Designing an antibody against a head-tail adaptor protein

The site on this head-tail adaptor protein posed a problem of mixed chemistry. Its strands displayed arginines and a histidine among hydrophobic side chains, while nearby loops and helices offered aromatic rings and charges of both signs. A binder had to cover the greasy patches without leaving polar groups stripped of water and unpaired.

Target sequence: MISANMLRHTVTVKRLVKTQGMVQKTQAVMSGVPCTILPMSRENSVAYNISAYKAFDMYTNTDQIKVNDTVTDQSGRNYAVKALNPYENFDNVTHSHYVLELAA

Starting antibody Fv: VH: EVHLVESGGGLVQPGRSLRLSCAASGFTFSSYGMHWVRQAPGKGLEWVSDIGSRGSYIGYADSVKGRFTVSRDNAKNSLYLQMNSLRGEDTAIYYCAKGLFSGGYYVSGDFGVWGQGTTVTVSS VL: DIQMTQSPILLSASVGDRVTITCRASQSVYEYLNWYQQRTNGSPRLLIYAAEFLQSGVPSRFSGSGSGTDFTLTINSLQPDDEADYYCQQSRNRESVTFGAGTRLEIK

Predicted complex (target, then binder):
């Protein structure tokens, strides 16, 4: 588990959801999500086809965030969720790791 | 109490190799990224290398890439730096540092607790 | 590479003073900026991480502020033990983590 005092970011998670038939809209599905967002190395960012300065790792205790969700931090920076990291777990799942791409 | 002790420094000739060790205690070593940072005599600090808690993520400064290899042995609570093809500009005090962030596969460049350092002198 | 420029290079102050050390990055480092203290013959010690967060065990007279390119370390009510070199450090660029050249704080 990531301890609460290391979760220095707070994000809102938005998702494209269906409302009627083929009509879709983006709406907040989580608010006030504690996490930590860290810059990613160039070597790792290449594996996800993201430029080094746009790639970030997000660590959090929720597993409810999905690929293609939009994450907005407390400073108003927007990120697209690009991947879940498949190497995150021990014998016990203690946290979730997401790959983010900074939006313009 | 977190305690990091570097060893393996010494006087070596250019082109030779040296292996530094860092013995860790007082924390769950396998849960933290570890780092090497050096300081040339009378100079500031220079980042050298990172290694993730599982040893899968590894990073190097351009000045040492291809010559230095970082590794860790989580069973022995030990961090290592193999330094090959040493040059005069590698002369420095070498510190190991414990990452600030615990858990996860990746490390940040945040150097939470530092050892006392071990001195490497590369001279003809 | 992101260059970190500290000022002043040398600062002389008295016990009880409020002192300010600045750090400027050549490009935005967001909040990914740390401050370290190094006393004579000592190892570096983390004071502030993520621009503003006080590391555990660091006295509350130390504080950090800033984001983007301009950052400040403030010491309120300077103490004799604060005589040291101070370094800022960015980790926004993981391929080239860089430190400022340092600020020497002398106590009169």

Every structure and every effect on binding described here came from computation, not from experiment. Antibody residues are labelled VH or VL and numbered sequentially along each chain, and residues without a chain label belong to the target. Each step applied one or more swaps to the current lead and was judged against it.

The first step was VL Y30W + VL N93Q, and its predicted effect was positive. In CDR-L1, VL Trp30 lay against Phe56, Arg77 and Leu102 as the tyrosine had, and its larger ring may have covered them better. In CDR-L3, VL Gln93 still touched Tyr53 but lacked the asparagine's hydrogen bond to it. Elsewhere, VH Tyr106 left Tyr59, VL Arg94 left Pro39, and VL Glu95 came near the like-charged Glu43. Neither swap could be credited alone, and both entered the current lead.

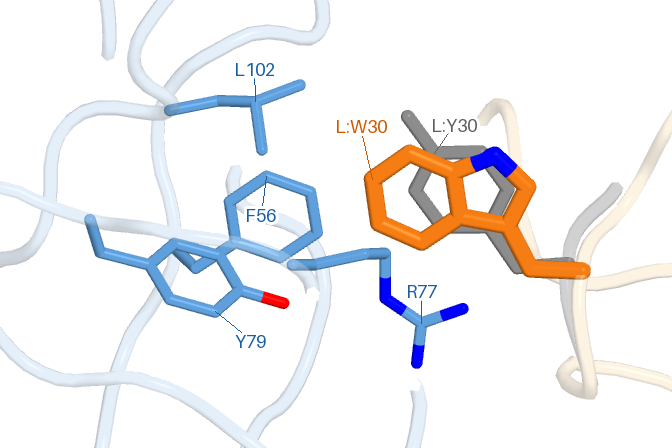
VL Y30W beside Phe56, Arg77, Tyr79 and Leu102, with the old side chain in gray, the new one in orange and target residues in blue. In every panel, a dashed line is a polar contact in that particular model; the text goes by what most predictions agree on, which may be fewer bonds.

With VL E31W + VL F53Q, computed binding fell sharply. VL Glu31 had formed a hydrogen bond to His9 and a salt bridge with Arg77, while VL Phe53 in CDR-L2 had rested against Arg8. The variant could not be placed reliably on the target. Losing the carboxylate, losing the ring over the arginine, or both could have been responsible, and the pair was dropped.

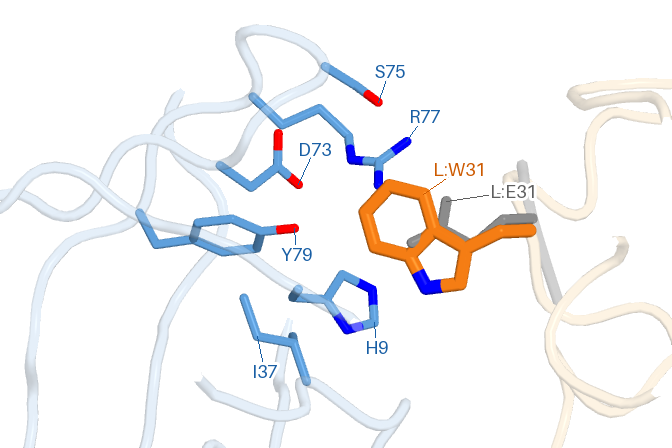
VL E31W with target residues including His9, Ile37 and Arg77.

VH Y106F + VL E95Q was predicted to be strongly deleterious. VH Tyr106 in CDR-H3 had contacted Asn44 and Tyr48. VL Glu95 had lain along Ser41 and Arg42, hydrogen bonding to the Arg42 backbone. Removing a hydroxyl and a charge near Glu43 looked mild, yet no dependable binding arrangement emerged. The old contacts did not settle why, and the current lead stood.

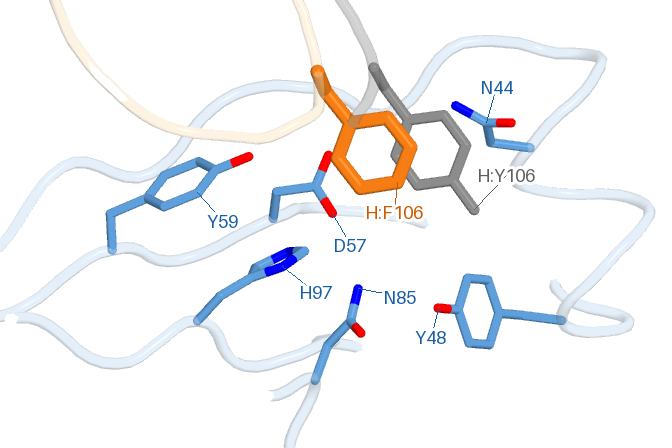
VH Y106F among Asn44, Tyr48, Asp57, Tyr59, Asn85 and His97.

Next came VH S31N + VL E31I, with a large negative predicted effect. VH Ser31 in CDR-H1 had touched Phe90. Isoleucine at VL 31 could offer neither a hydrogen bond to His9 nor a countercharge to Arg77, a plausible cause, although the VH swap could have contributed. The modelled complex was too uncertain to read, and neither swap was kept.

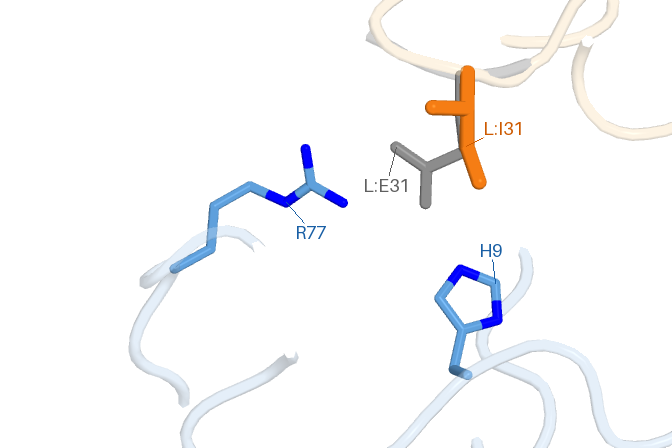
VL E31I with His9 and Arg77.

For VH Y57V + VL E31S, computed binding went far down. VH Tyr57 in CDR-H2 had lain against Ser41 and Asn44, and valine had much less reach. Serine at VL 31 was polar but short and uncharged. With no trustworthy model of the variant, the two losses could not be separated, and the pair was set aside.

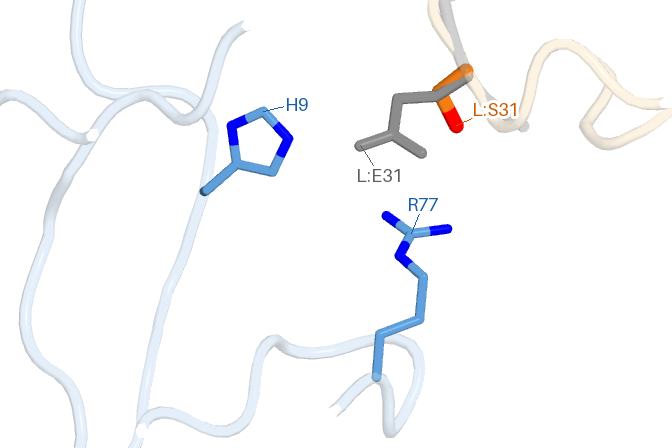
VL E31S with His9 and Arg77.

The single swap VH Y106I was predicted to be neutral. The tyrosine's contacts with Asn44 and Tyr48 gave way to an isoleucine contact with Tyr59, and the swap was not adopted. Since this position could do without both ring and hydroxyl, suspicion for the third step shifted toward VL E95Q, though it was never tested alone.

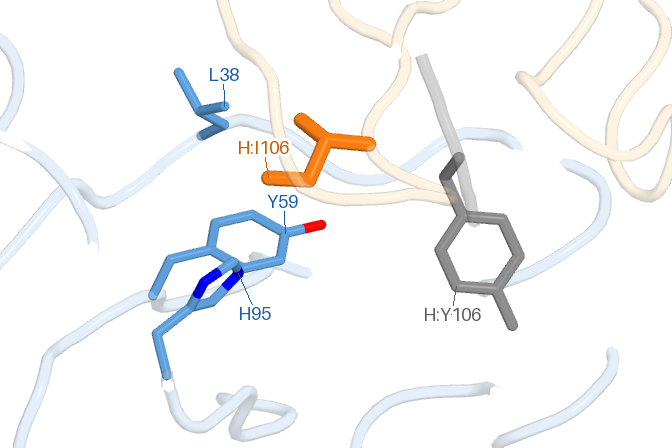
VH Y106I near Leu38, Tyr59 and His95.

The predicted effect of VL Y32W was strongly negative. VL Tyr32 in CDR-L1 had covered Ile37 and Pro39 while hydrogen bonding to the Ile37 backbone. The tryptophan variant had no reliable placement and was discarded. Aromatic character was evidently not enough, probably because the site favored a ring of tyrosine's shape with a hydroxyl at its tip.

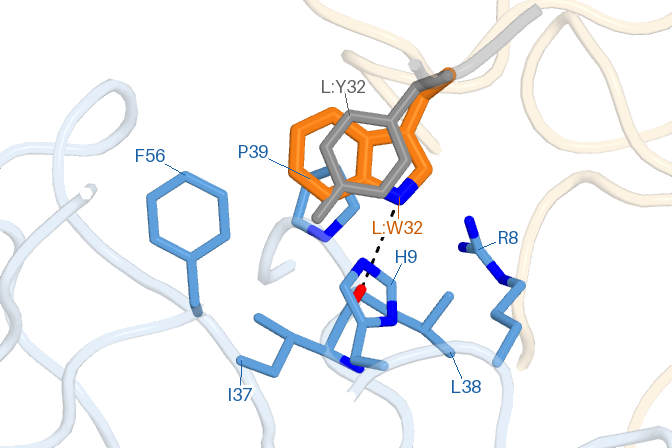
VL Y32W among Arg8, His9, Ile37, Leu38, Pro39 and Phe56.

VL E31T, made alone, lowered computed binding steeply and was rejected. Threonine lacked the length and charge with which glutamate had engaged His9 and Arg77, and the model no longer settled on a convincing complex. A change at this position was thus sufficient for a large predicted loss, which suggested that it had also weighed on the earlier pairs involving VL Glu31.

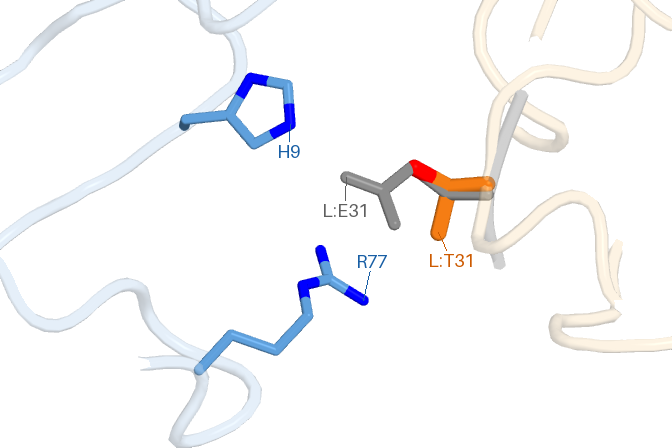
VL E31T with His9 and Arg77.

After VH S31Y, computed binding was about the same. Serine had touched Phe90, but the tyrosine found no consistent partner on the target. An aromatic ring placed near another did not automatically stack on it, and the current lead kept its serine.

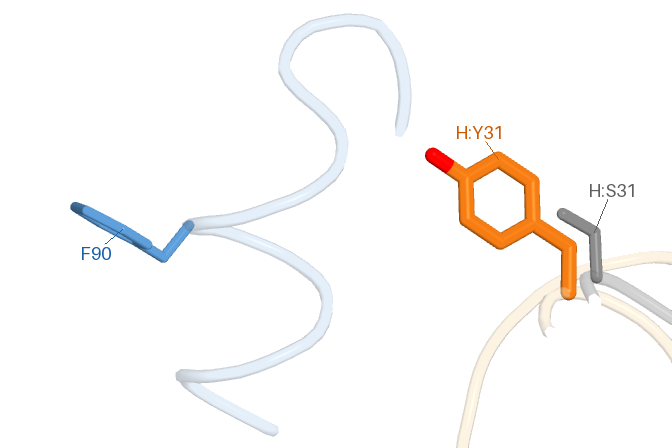
VH S31Y near Phe90.

VH I58L had no appreciable predicted effect. This CDR-H2 residue only grazed Glu43, as either isoleucine or leucine. Moving a branch on such a peripheral side chain presumably changed little that the target could sense, and isoleucine stayed.

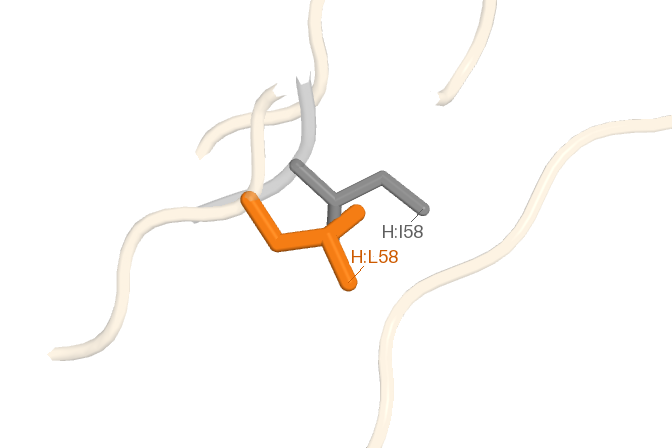
VH I58L, with no target residue close enough to be drawn.

The pair VL Y32D + VL R94K was predicted to be highly deleterious. Aspartate could not reproduce the ring of VL Tyr32 over Ile37 and Pro39, and was probably too short for its backbone hydrogen bond. VL Arg94 had touched Ser41, and lysine at least preserved its charge. The tyrosine was the likelier cause, but the variant gave no dependable structure to examine, and both swaps were dropped.

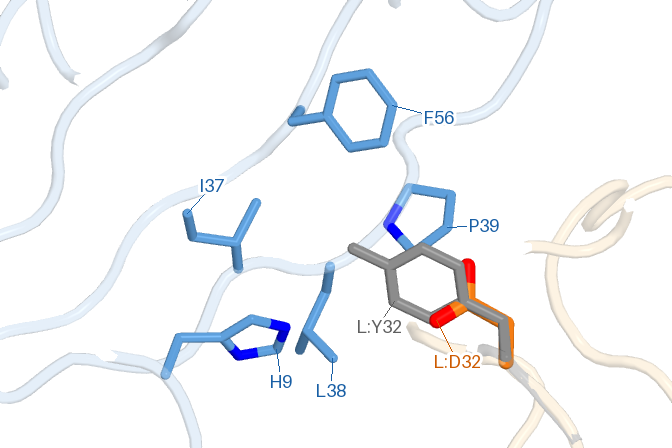
VL Y32D among His9, Ile37, Leu38, Pro39 and Phe56.

With VH Y57F + VL E31D, computed binding went down. VH Phe57 kept the contact with Asn44 but lost Ser41. VL Asp31 only brushed His9, with neither the hydrogen bond nor the Arg77 salt bridge. Aspartate had the same charge as glutamate but was a methylene shorter, so reach appeared to matter as well. The VH swap may have shared in the loss, and the current lead was unchanged.

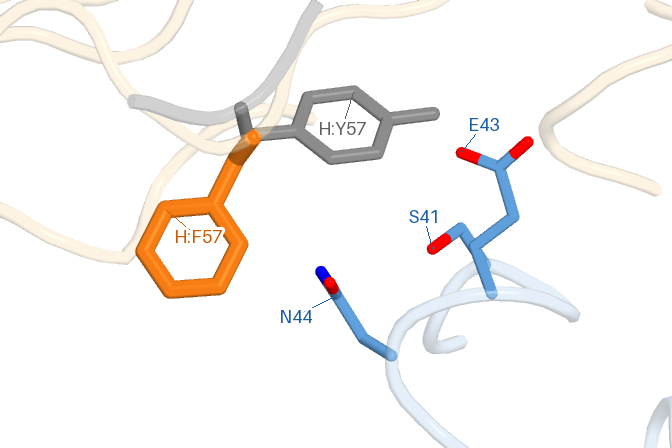
VH Y57F near Ser41, Glu43 and Asn44.

VH G103M was predicted to be neutral. The CDR-H3 glycine had skimmed Tyr59, Glu88, Phe90 and His95. Methionine settled against Ile2, Tyr59 and His95 and made a backbone hydrogen bond to Tyr59, while VH Tyr105 gained contact with Phe90. These additions brought no clear benefit, for reasons the contacts did not reveal, and the swap was not retained.

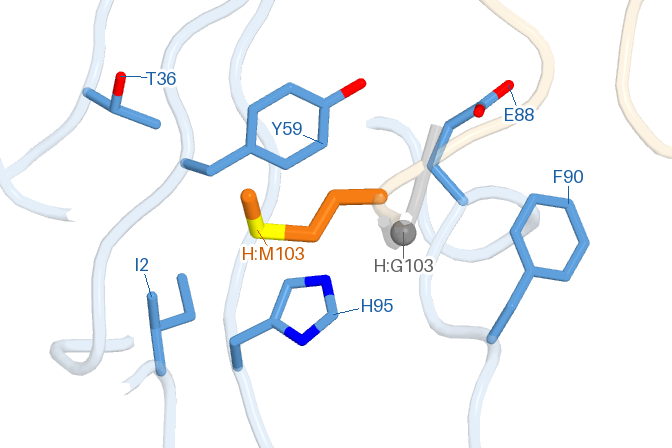
VH G103M among Ile2, Thr36, Tyr59, Glu88, Phe90 and His95.

For VH T28A + VL F53I, the predicted effect was severely negative. VH Thr28 in CDR-H1 had hydrogen bonded to Asp91, which an alanine side chain could not do. Isoleucine at VL 53 remained hydrophobic but offered Arg8 no flat aromatic face. Either loss might explain why the variant lacked a credible binding arrangement, and neither swap went forward.

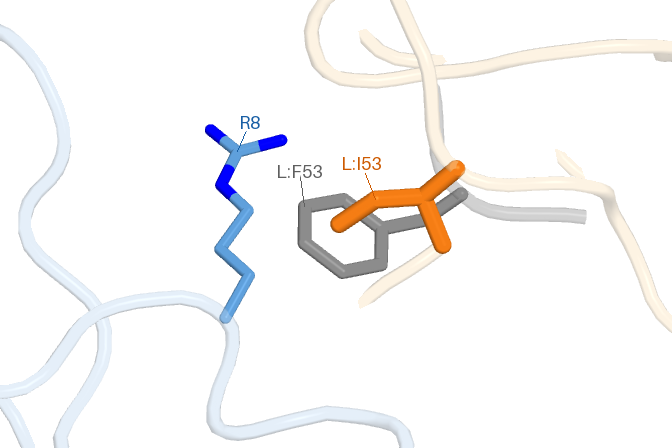
VL F53I beside Arg8.

Computed binding dropped heavily with VL W30Y + VL Y32N. The first swap restored the starting tyrosine where tryptophan had met Phe56, Arg77 and Leu102. The second took the ring away from Ile37 and Pro39, leaving a short amide. The complex could not be modelled reliably, and the pair was discarded. Because the starting design had accommodated VL Tyr30, the loss of VL Tyr32 seemed the larger problem.

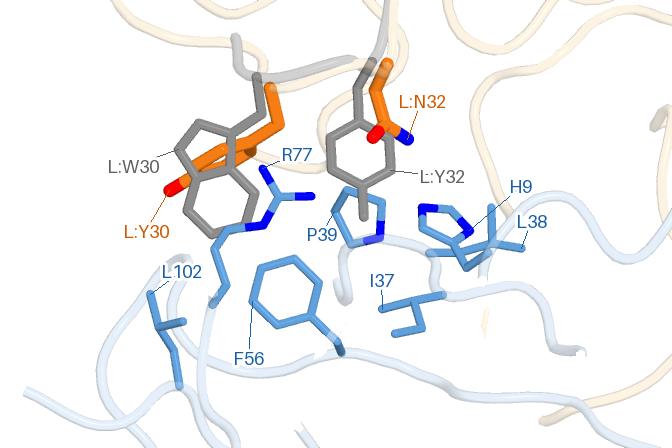
VL Y32N and VL W30Y with target residues including Ile37, Pro39, Phe56, Arg77 and Leu102.

VL S91T was predicted to be beneficial. Serine and threonine at this CDR-L3 position both made only glancing contact with Pro39, so direct contacts did not explain the gain. Farther off, VH Tyr57 left Ser41 to rest against Tyr48 and hydrogen bond to it, and VH Tyr106 left Asn44. The extra methyl group may have acted indirectly, by adjusting how the loops sat. The swap joined the current lead.

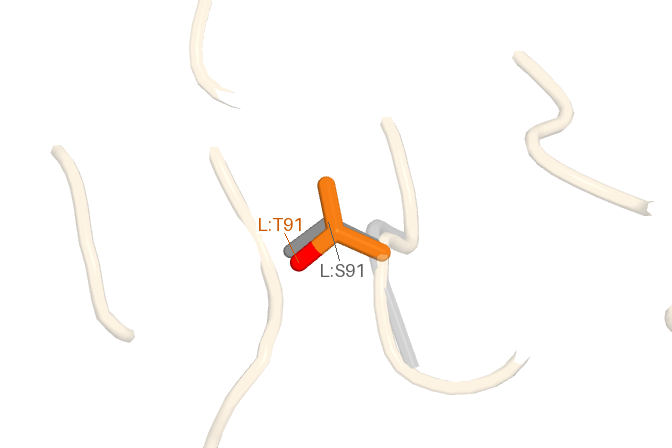
VL S91T, with no target residue near enough to be drawn.

With VH S30M + VL Y49E, computed binding went up. VH Met30 in CDR-H1 only grazed Phe90, as serine had. In the framework, VL Tyr49 had touched Arg8 and hydrogen bonded to the Asn5 backbone. VL Glu49 gave up that bond but stayed against Arg8 and formed a salt bridge with it. The new charge pair was the more visible explanation, although the swaps were not tested separately. Both were carried forward.

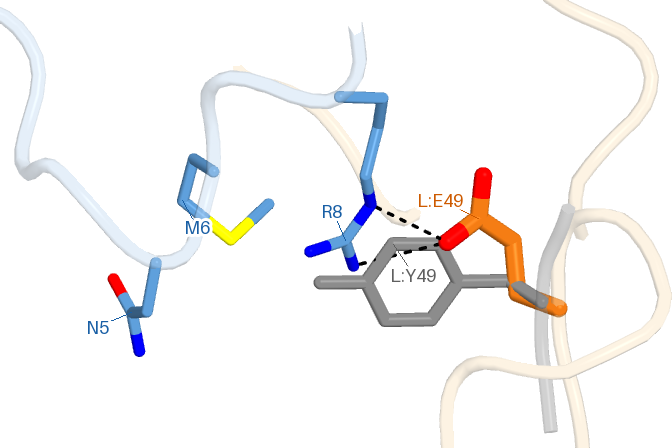
VL Y49E near Asn5, Met6 and Arg8.

That design was the best overall, combining VH S30M + VL Y30W + VL Y49E + VL S91T + VL N93Q. Its predicted binding was far better than at the start, and its interface was modelled with confidence.

Final antibody Fv: VH: EVHLVESGGGLVQPGRSLRLSCAASGFTFMSYGMHWVRQAPGKGLEWVSDIGSRGSYIGYADSVKGRFTVSRDNAKNSLYLQMNSLRGEDTAIYYCAKGLFSGGYYVSGDFGVWGQGTTVTVSS VL: DIQMTQSPILLSASVGDRVTITCRASQSVWEYLNWYQQRTNGSPRLLIEAAEFLQSGVPSRFSGSGSGTDFTLTINSLQPDDEADYYCQQTRQRESVTFGAGTRLEIK

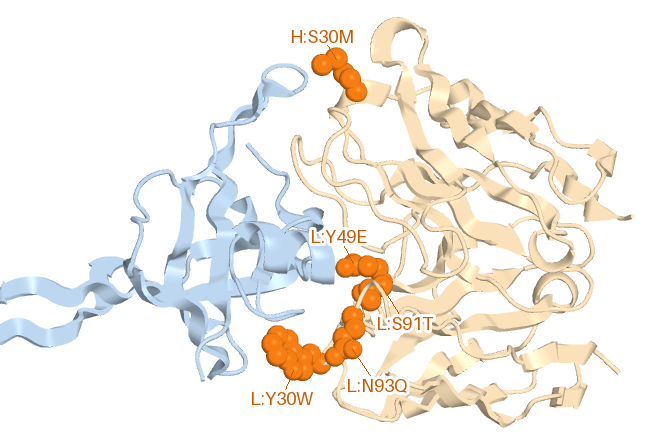
The whole final complex, with the target in pale blue, the antibody in pale orange and side chains that differ from the start as orange spheres.

The predictions favored a binder anchored by CDR-L1, with glutamate at VL 31 to reach His9 and Arg77, and tyrosine at VL 32 to cover Ile37 and Pro39 and bond to the backbone. Less firmly, since the evidence came from paired swaps, they favored tryptophan at VL 30 over Phe56, Arg77 and Leu102, an acid at VL 49 and a ring at VL 53 around Arg8, and glutamate at VL 95 along the Arg42 backbone. Threonine was preferred to serine at VL 91. In the final model, VH Phe101 covered Met6, Thr36 and Leu38, and VH Arg54 paired with Glu88, but neither was varied. Extra bulk at VH 31 or VH 103 brought no predicted gain. The changes to avoid were shortening or neutralizing VL Glu31 and replacing VL Tyr32, even with a larger aromatic ring.